How do you grip a protein surface that is both greasy and charged? The target here, an anti-sigma factor antagonist from the Bacteroidota/Chlorobiota group, posed that problem with a mostly helical site where leucines and other nonpolar side chains lay beside arginines, lysines and a glutamate. Nonpolar groups gain from being covered, whereas charges are costly to bury without a partner.

The target sequence: MNLTIEHNEDITILKVNEKKITSENSSTLKAKLLIEAQPNIRALIIDLSKVENIDSSGFGAFLLADRQLREHYIPTIIVGLNENVKYLFEILKLDRVFEIYNTVEEAIASL

The starting design, a 72-residue minibinder: PSEAELKLELNRRVDRELERAAVEQIEEFRRDHPGDPRAQALIQLTLDLMADYEGEAAREDAAKEAEIRAAQ

In silico complex, binder last:
């Protein structure tokens, strides 16, 4: 699975460089997210700007990372949703769970 | 209550809210879009998401409960 991970001071940015998050790659995504979901970060930003579709296991990976970080009051932030993926987030009511911004820069500015 | 007990309670509260939201969404699709194949696909996505998440969350909670009992 093609991922880029950047540590900007205490903010971790994980970019998914895949067009689709599927059951075939979601276990790798989950493992990396849980490793990056550390108790001393200020936020975990998940950049989905290249992602065109996500299945249930992909959304589950995001929820599990948020579950791990919420014990430390650390937000999980989503950026770069296209129209299709944004619709899926809204239908699943995940816009109640995650802060959502258009860009990494906007997400960082919100902190 | 211990730190582990407080974290377990926090996670269970959030998980109940997620489950309630999922149930609300499924009921809304069934009520407003009966027989619509697209709505049925979104219901299935919601069910699959909750099953995957709840399974993982339950395993984490069981491990935390075992830690709590061992510390007593």
């Amino acid at each position: 699975m093609n991922l880029t991970i950047e540590h900007n001071e205490d903010i971790t940015i994980l970019k998914v460089n895949e067009k689709k998050i599927t059951s075939e790659n979601s276990s790798t995504l989950k493992a990396k997210l849980l490793i990056e979901a550390q108790p001393n970060i200020r936020a975990l930003i998940i950049d989905l700007s290249k992602v065109e579709n996500i299945d249930s296991s992909g959304f589950g990976a995001f929820l599990l990372a948020d579950r791990q970080l919420r014990e430390h009051y650390i937000p999980t932030i989503i950026v770069g949703l296209n129209e299709n993926v944004k619709y899926l987030f809204e239908i699943l009511k995940l816009d109640r769970v995650f802060e959502i911004y258009n860009t990494v820069e906007e997400a960082i500015a919100s902190l | 209550p211990s730190e582990a007990e407080l974290k377990l309670e926090l996670n269970r509260r959030v998980d109940r809210e997620l489950e309630r939201a999922a149930v609300e969404q499924i009921e809304e699709f069934r009520r407003d879009h009966p027989g619509d194949p697209r709505a049925q696909a979104l219901i299935q996505l919601t069910l699959d998401l909750m099953a995957d998440y709840e399974g993982e969350a339950a395993r984490e909670d069981a491990a935390k409960e075992a830690e709590i009992r061992a510390a007593q």

Every structure and binding outcome here came from a model's prediction, and nothing was measured in an experiment.

The binder met the site with two helices. A script made changes to the best design so far, called the parent sequence, and each mutant was compared with that parent. All changes were in the binder.

The first mutant combined Leu18Glu and Glu56Tyr, and predicted binding fell sharply. In the first helix, Leu18 had rested on the target's Leu63. In the second, Glu56 had formed a salt bridge with the target's Lys30 and leaned on Leu64. The model could not place the mutant reliably, but putting a charge against a leucine and removing an ion pair were both plausible costs.

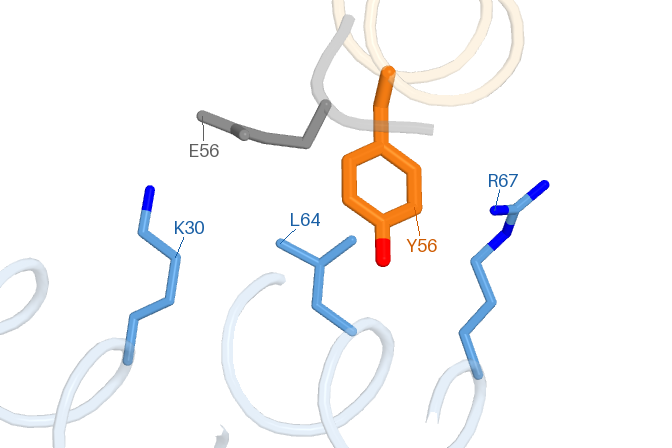
Glu56Tyr laid onto the parent's pose near Lys30, Leu64 and Arg67, with the old side chain gray, the new one orange and target residues blue. The close-ups each come from a single predicted structure, whose polar contacts are dashed; only those that persist from model to model count as bonds in the text.

With Leu10Asp, Asn11Gln and Leu42Ser, predicted affinity stood below the parent's. Asp10 lost the leucine's contact with the target's Arg70, and the small, polar Ser42 hardly reached Tyr87 and Ile91, which Leu42 had covered. Gln11 kept a hydrogen bond to the target's Arg70, but traded one to Glu71 for one to the backbone of Arg67. Lost nonpolar packing seemed the likeliest explanation.

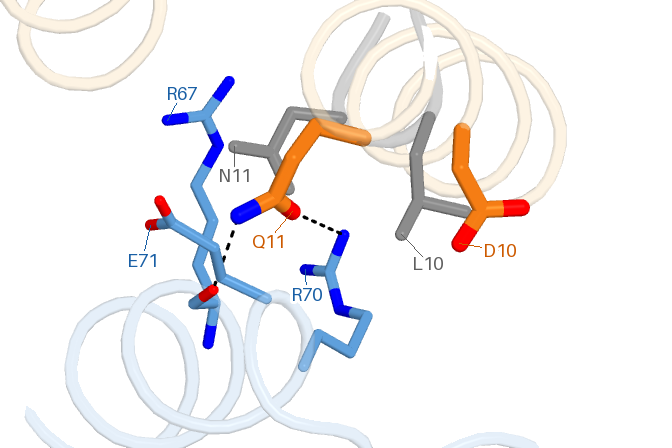
Asn11Gln and Leu10Asp beside the target's Arg67, Arg70 and Glu71.

According to the model, Asn11Met, Leu18Pro and Leu49Lys together probably did severe harm to recognition. No trustworthy complex emerged, and each change was suspect. Methionine could not replace the hydrogen bonds of Asn11, proline tends to break helices, and lysine brought a charge to where Leu49 had nestled among the target's Phe59, Leu63 and Leu92.

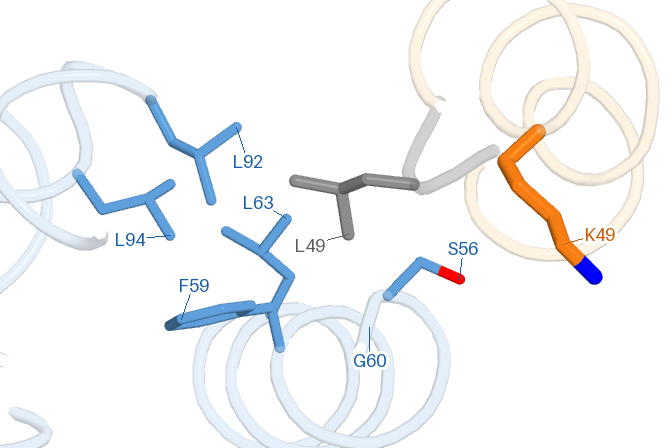
Leu49Lys laid onto the parent's pose near the target's Phe59, Leu63 and Leu92.

For Phe29Arg, Ala57Leu and Glu60Thr, the computed verdict was unfavorable. Arg29 still touched the target's Ile91, and Leu57 still touched Arg67, but Thr60 could not continue the glutamate's salt bridge to that arginine. The binder's Tyr53 also lost its packing and hydrogen bond with Arg67, perhaps because the larger Leu57 crowded the area.

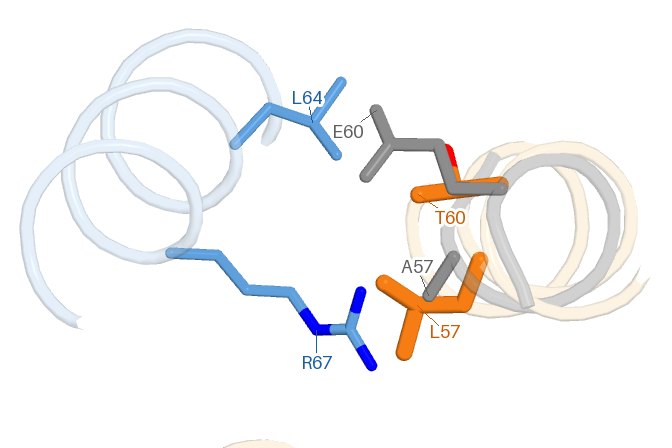
Ala57Leu and Glu60Thr near the target's Leu64 and Arg67.

When Glu56Lys and Glu60Lys were made together, predicted binding went down. Both glutamates had paired with positive target residues. Lys56 kept its contact with the target's Leu64 but now sat near the like charge of Lys30, while Lys60 only grazed Arg67 and its surroundings. Repulsion was a reasonable inference.

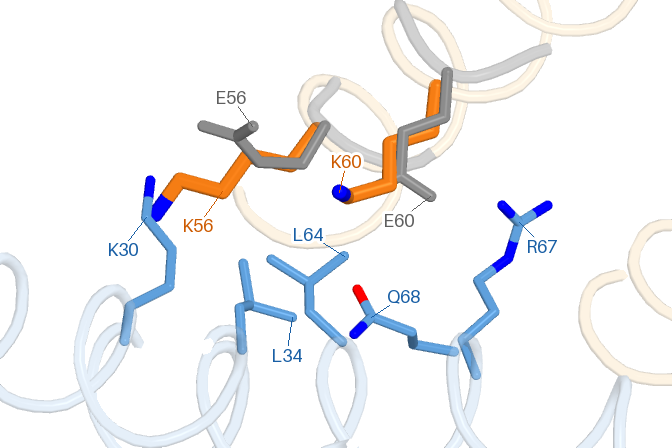
Glu56Lys and Glu60Lys facing the target's Lys30, Leu64 and Arg67.

Asp48Tyr with Glu56Tyr left modelled affinity far below the parent's. Binder position 48 only brushed the target's Ser56, before and after. Tyr56 still packed on the target's Leu64 and hydrogen-bonded to Lys30, but a neutral hydroxyl may have been a poor substitute for a carboxylate. Elsewhere, the binder's Leu42 lost contact with Tyr87.

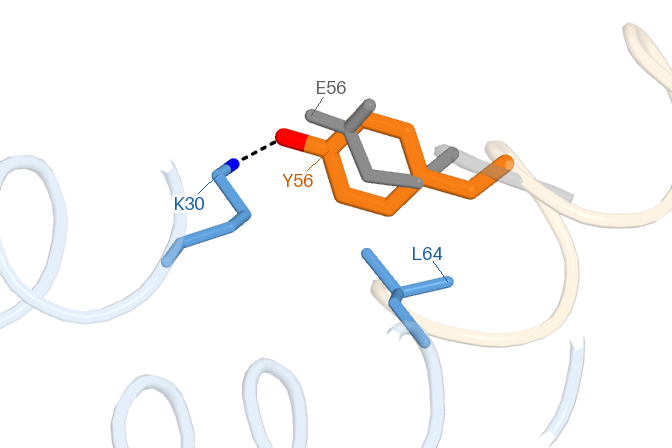
Glu56Tyr beside the target's Lys30 and Leu64.

The model suggested that Gln25Phe, Glu56Phe and Asp61Glu greatly impaired recognition, and it gave no dependable pose. Gln25 had lain against the target's Ile91, and Asp61 had paired with Arg67. Glu61 at least kept the charge, whereas Phe56 had none to offer the target's Lys30. Every replacement of Glu56 had fared badly, though always in company with other changes.

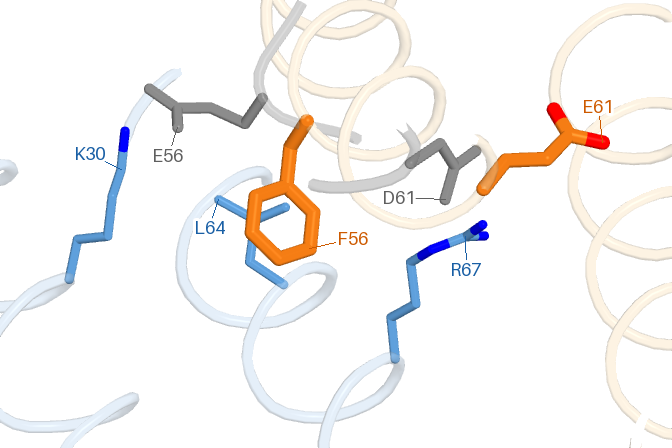
Glu56Phe and Asp61Glu with the target's Lys30, Leu64 and Arg67.

The predicted verdict on Ala22Leu, Phe29Leu and Asp52Glu was favorable, and this mutant became the parent sequence. Ala22 had made no lasting contact, but leucine reached the target's Leu92 and Lys93. Glu52, a carbon longer than aspartate, settled against the target's Ser57, while Leu29 gave up the phenylalanine's contact with Ile91. The added reach at binder positions 22 and 52 may have outweighed that loss.

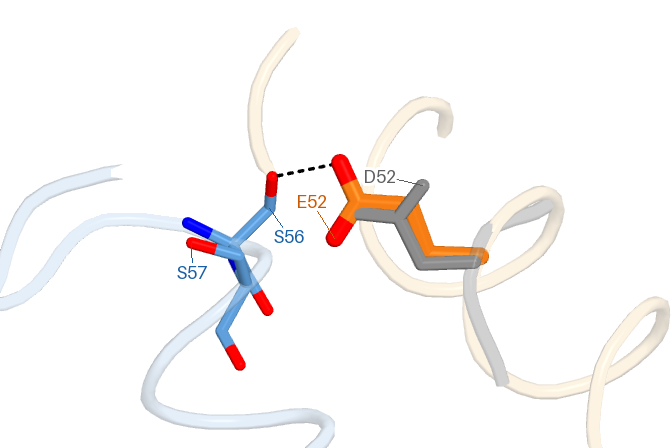
Asp52Glu next to the target's Ser56 and Ser57.

With Ala21Val, Leu22Lys and Lys64Met, computed binding dropped steeply. Val21 touched the target's Lys93 as alanine had, but Lys22 lost the newly gained packing, and Met64 dropped the salt bridge to the target's Glu71. The binder's Leu10 and Leu18 also lost their contacts, suggesting that the first helix sat less snugly.

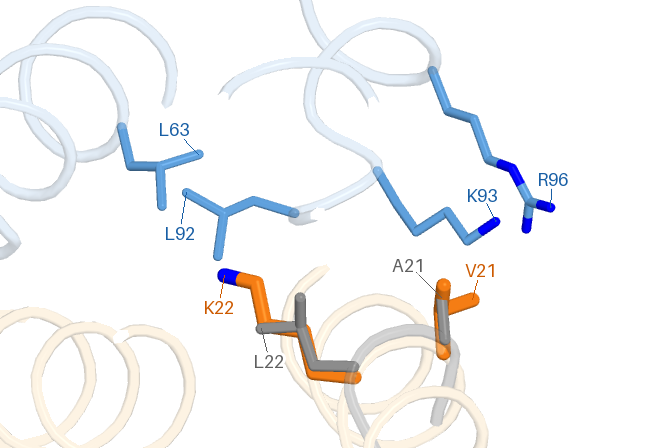
Ala21Val and Leu22Lys near the target's Leu92, Lys93 and Arg96.

Thr46Ile and Lys64Arg raised predicted affinity above the parent's, and both were carried forward. Each kept its target partner: Ile46 packed on Leu92, and Arg64 paired with Glu71. Swapping a hydroxyl for hydrocarbon plausibly suited the neighboring leucine, and arginine offers a carboxylate more hydrogen bond donors than lysine does. The binder's Gln25 also moved its hydrogen bond from the target's Lys93 to the backbone of Ile91.

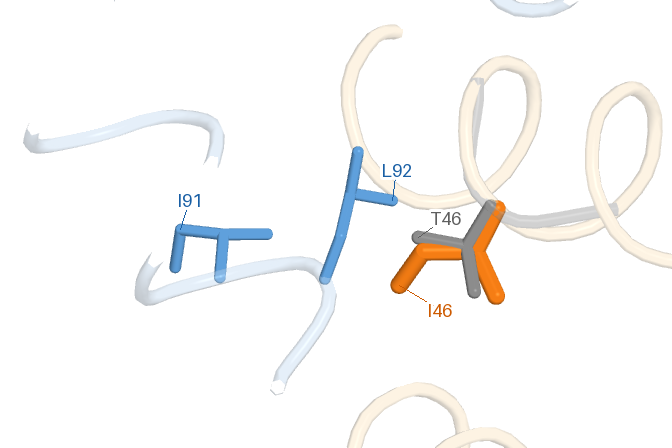
Thr46Ile beside the target's Ile91 and Leu92.

By the model's account, Glu19Arg and Glu60Ile probably enhanced recognition, and they joined the parent sequence. The contacts did not explain why. Position 19 had no stable target partner in either form, and Ile60 surrendered a salt bridge to the target's Arg67 while only skimming Leu64 and Arg67. That bridge was evidently dispensable here, so its loss alone was a doubtful explanation for the earlier Thr60 and Lys60 mutants.

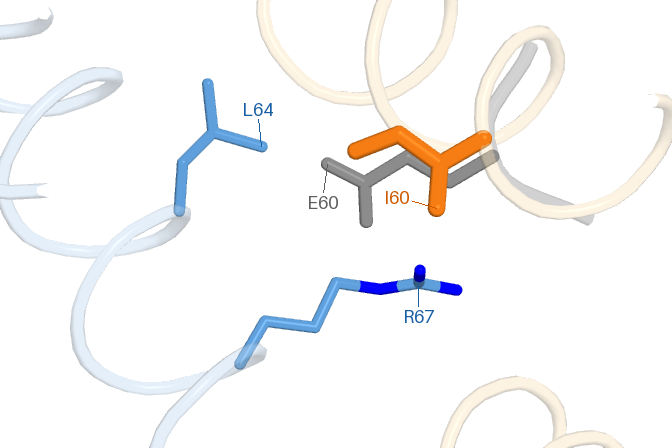
Glu60Ile near the target's Leu64 and Arg67.

For Leu10Phe with Asp15Phe, the modelled verdict was strongly unfavorable. Phe10 packed on the target's Arg70 as leucine had, but Phe15 abandoned the salt bridge to Arg67 and found no replacement. The binder's Asn11 also lost its hydrogen bond to Arg70. Leu18 gained contacts with the target's Lys93 and Val97, apparently too little to compensate.

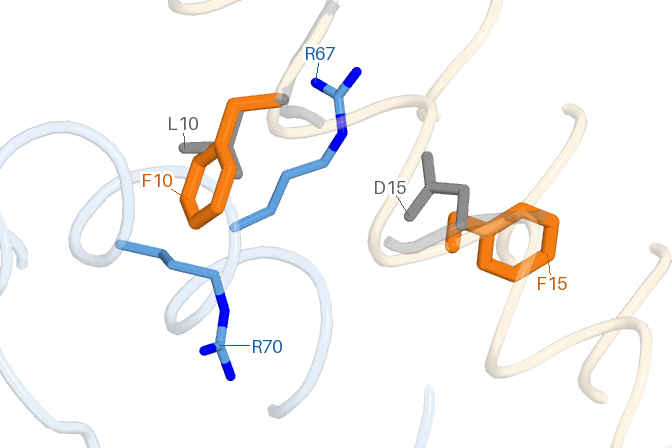
Leu10Phe and Asp15Phe with the target's Arg67 and Arg70.

After Asn11Gln and Arg12Ala, predicted binding stayed about where it was, and the parent was retained. Gln11 preserved the hydrogen bonds to the target's Arg70 and Glu71 and added one to the backbone of Arg67. Arg12 had scarcely met the target, so alanine removed little. This tolerance hinted that Asp10 or Ser42 had caused the decline in the earlier Gln11 mutant.

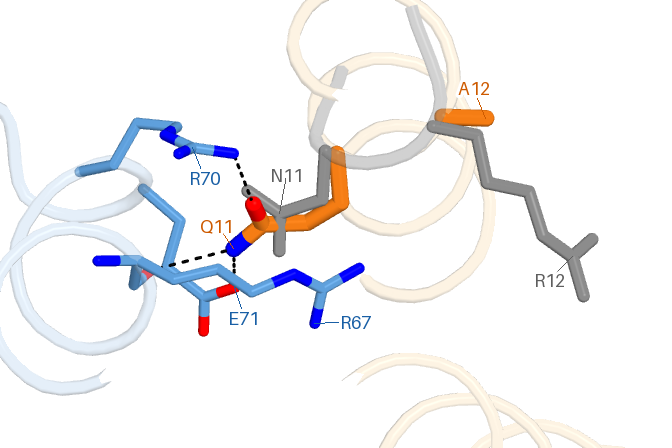
Asn11Gln and Arg12Ala near the target's Arg67, Arg70 and Glu71.

With Leu10Phe and Asp48Asn, expected affinity was roughly level with the parent's, and neither was adopted. Phe10 again lay on the target's Arg70, and Asn48 stayed at the fringe of Ser56. Since phenylalanine was tolerated here, Asp15Phe became the likelier cause of the steep loss when those two changes were paired.

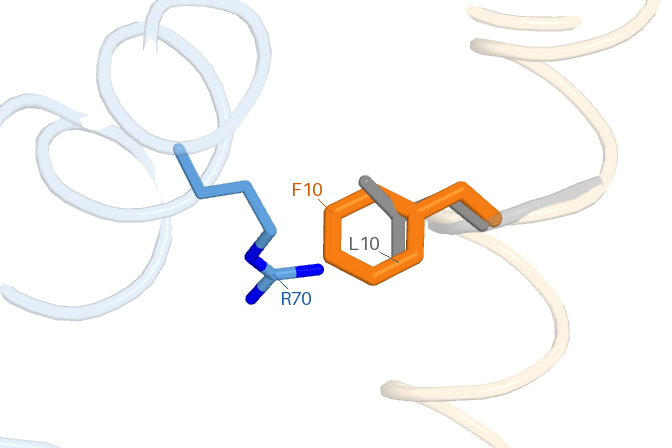
Leu10Phe against the target's Arg70.

The model indicated that Ala21Gln, Gln25His and Ala57Tyr probably weakened recognition a great deal. Yet Gln21 hydrogen-bonded to the target's Arg96, His25 kept the bond to the Ile91 backbone, and Tyr57 reached the backbone of Leu63. Meanwhile, the binder's Glu52 lost its hydrogen bonds to the target's Ser56 and Ser57, and Tyr53 came off Leu64. Larger side chains in place of two alanines may have disturbed the fit.

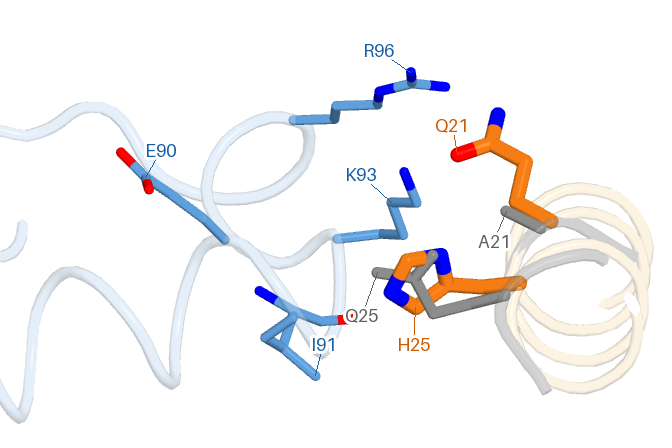
Gln25His and Ala21Gln near the target's Ile91, Lys93 and Arg96.

The computed verdict on Ala21Asn and Leu49Arg was also very unfavorable. Asn21 added a hydrogen bond to the target's Arg96. Arg49 bonded to the target's Ser56 and still touched Leu92, but no longer packed on Phe59 or Leu63. As with lysine, a charged side chain appeared ill suited to this nonpolar patch, although Asn21 could have shared the cost.

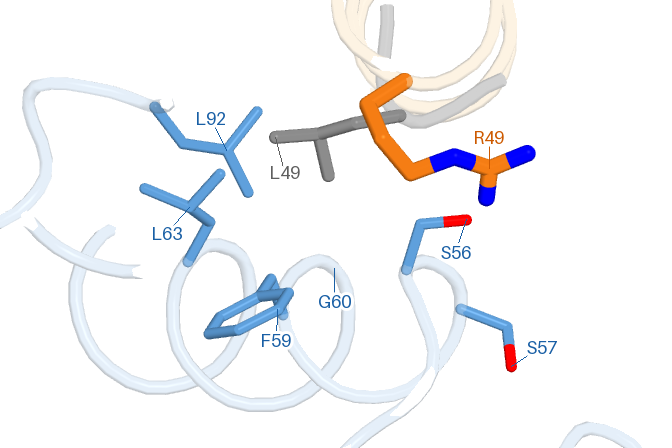
Leu49Arg among the target's Ser56, Phe59, Leu63 and Leu92.

With Asn11Arg, Leu49Met and Tyr53His, predicted binding declined. Met49 kept the leucine's partners and also reached the target's Ser56 and Leu94. The smaller His53, however, held only Leu63, losing the tyrosine's contacts with Leu64 and Arg67. Arg11 formed a salt bridge with the target's Glu71 but brought positive charge close to Arg67. These two changes looked more costly than the methionine.

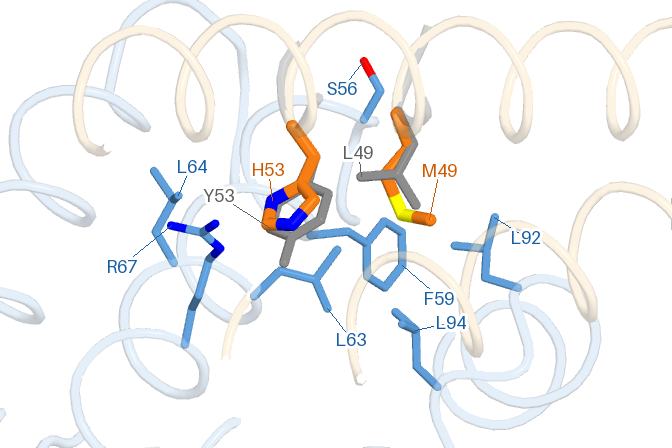
Leu49Met and Tyr53His with the target's Phe59, Leu63, Leu64, Arg67 and Leu92.

Arg38Glu and Asp48Asn left modelled affinity about even with the parent's, so the parent stayed. Arg38 had only glanced off the target's Tyr87, and Glu38 made no persistent contact. Asn48 again just brushed the target's Ser56. Both positions lay at the margin, which probably explained why their charges mattered so little.

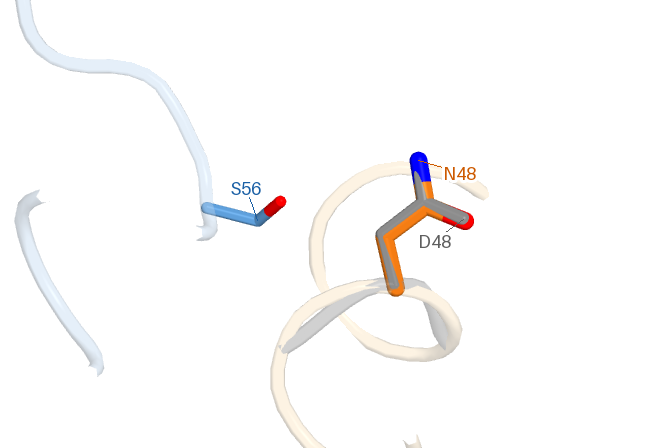
Asp48Asn beside the target's Ser56.

The best design overall was therefore the one that gained Glu19Arg and Glu60Ile, on top of Ala22Leu, Phe29Leu, Asp52Glu, Thr46Ile and Lys64Arg. It was predicted to bind far better than the starting design, with a confidently modelled interface.

Its sequence: PSEAELKLELNRRVDRELRRALVEQIEELRRDHPGDPRAQALIQLILDLMAEYEGEAARIDAAREAEIRAAQ

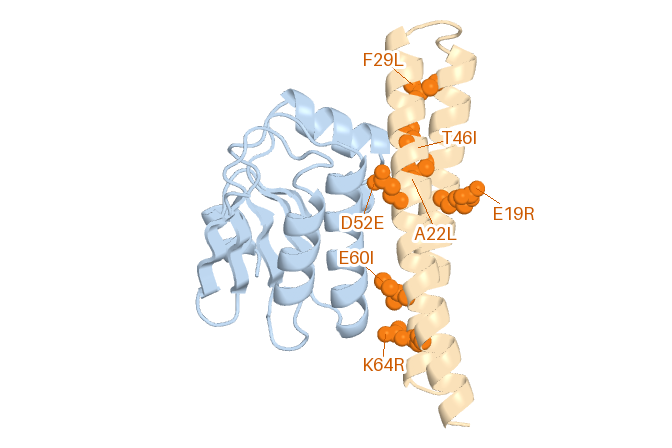
The whole final complex, with the target pale blue, the binder pale orange and side chains that differ from the start as orange spheres.

So what did this target want? Since changes always came in groups, the lessons were inferences, but the predictions favored a nonpolar center. Binder Leu49 covered the target's Phe59, Leu63 and Leu92, supported by Leu18, Leu22, Leu45 and Ile46, while Leu42 covered Tyr87 and Ile91. Binder Tyr53 spanned the target's Leu63, Leu64 and Arg67, and either leucine or phenylalanine at position 10 could rest on Arg70.

Around that center, the predictions favored matched charges: binder Glu56 for the target's Lys30, Asp15 and Asp61 for Arg67, and a positive residue at 64 for Glu71. Hydrogen bonds came from an amide at binder position 11 to the target's Arg70 and Glu71, from Gln25 to the Ile91 backbone, and from Glu52 to Ser56 and Ser57. Binder positions 12 and 38 tolerated change, 48 accepted asparagine, and 60 did not need its acid.

The things to avoid, by these predictions, were charges at binder positions 18, 22 and 49, loss of the acids at 15 and 56, and side chains larger than alanine at 21 and 57, even when they brought a new hydrogen bond.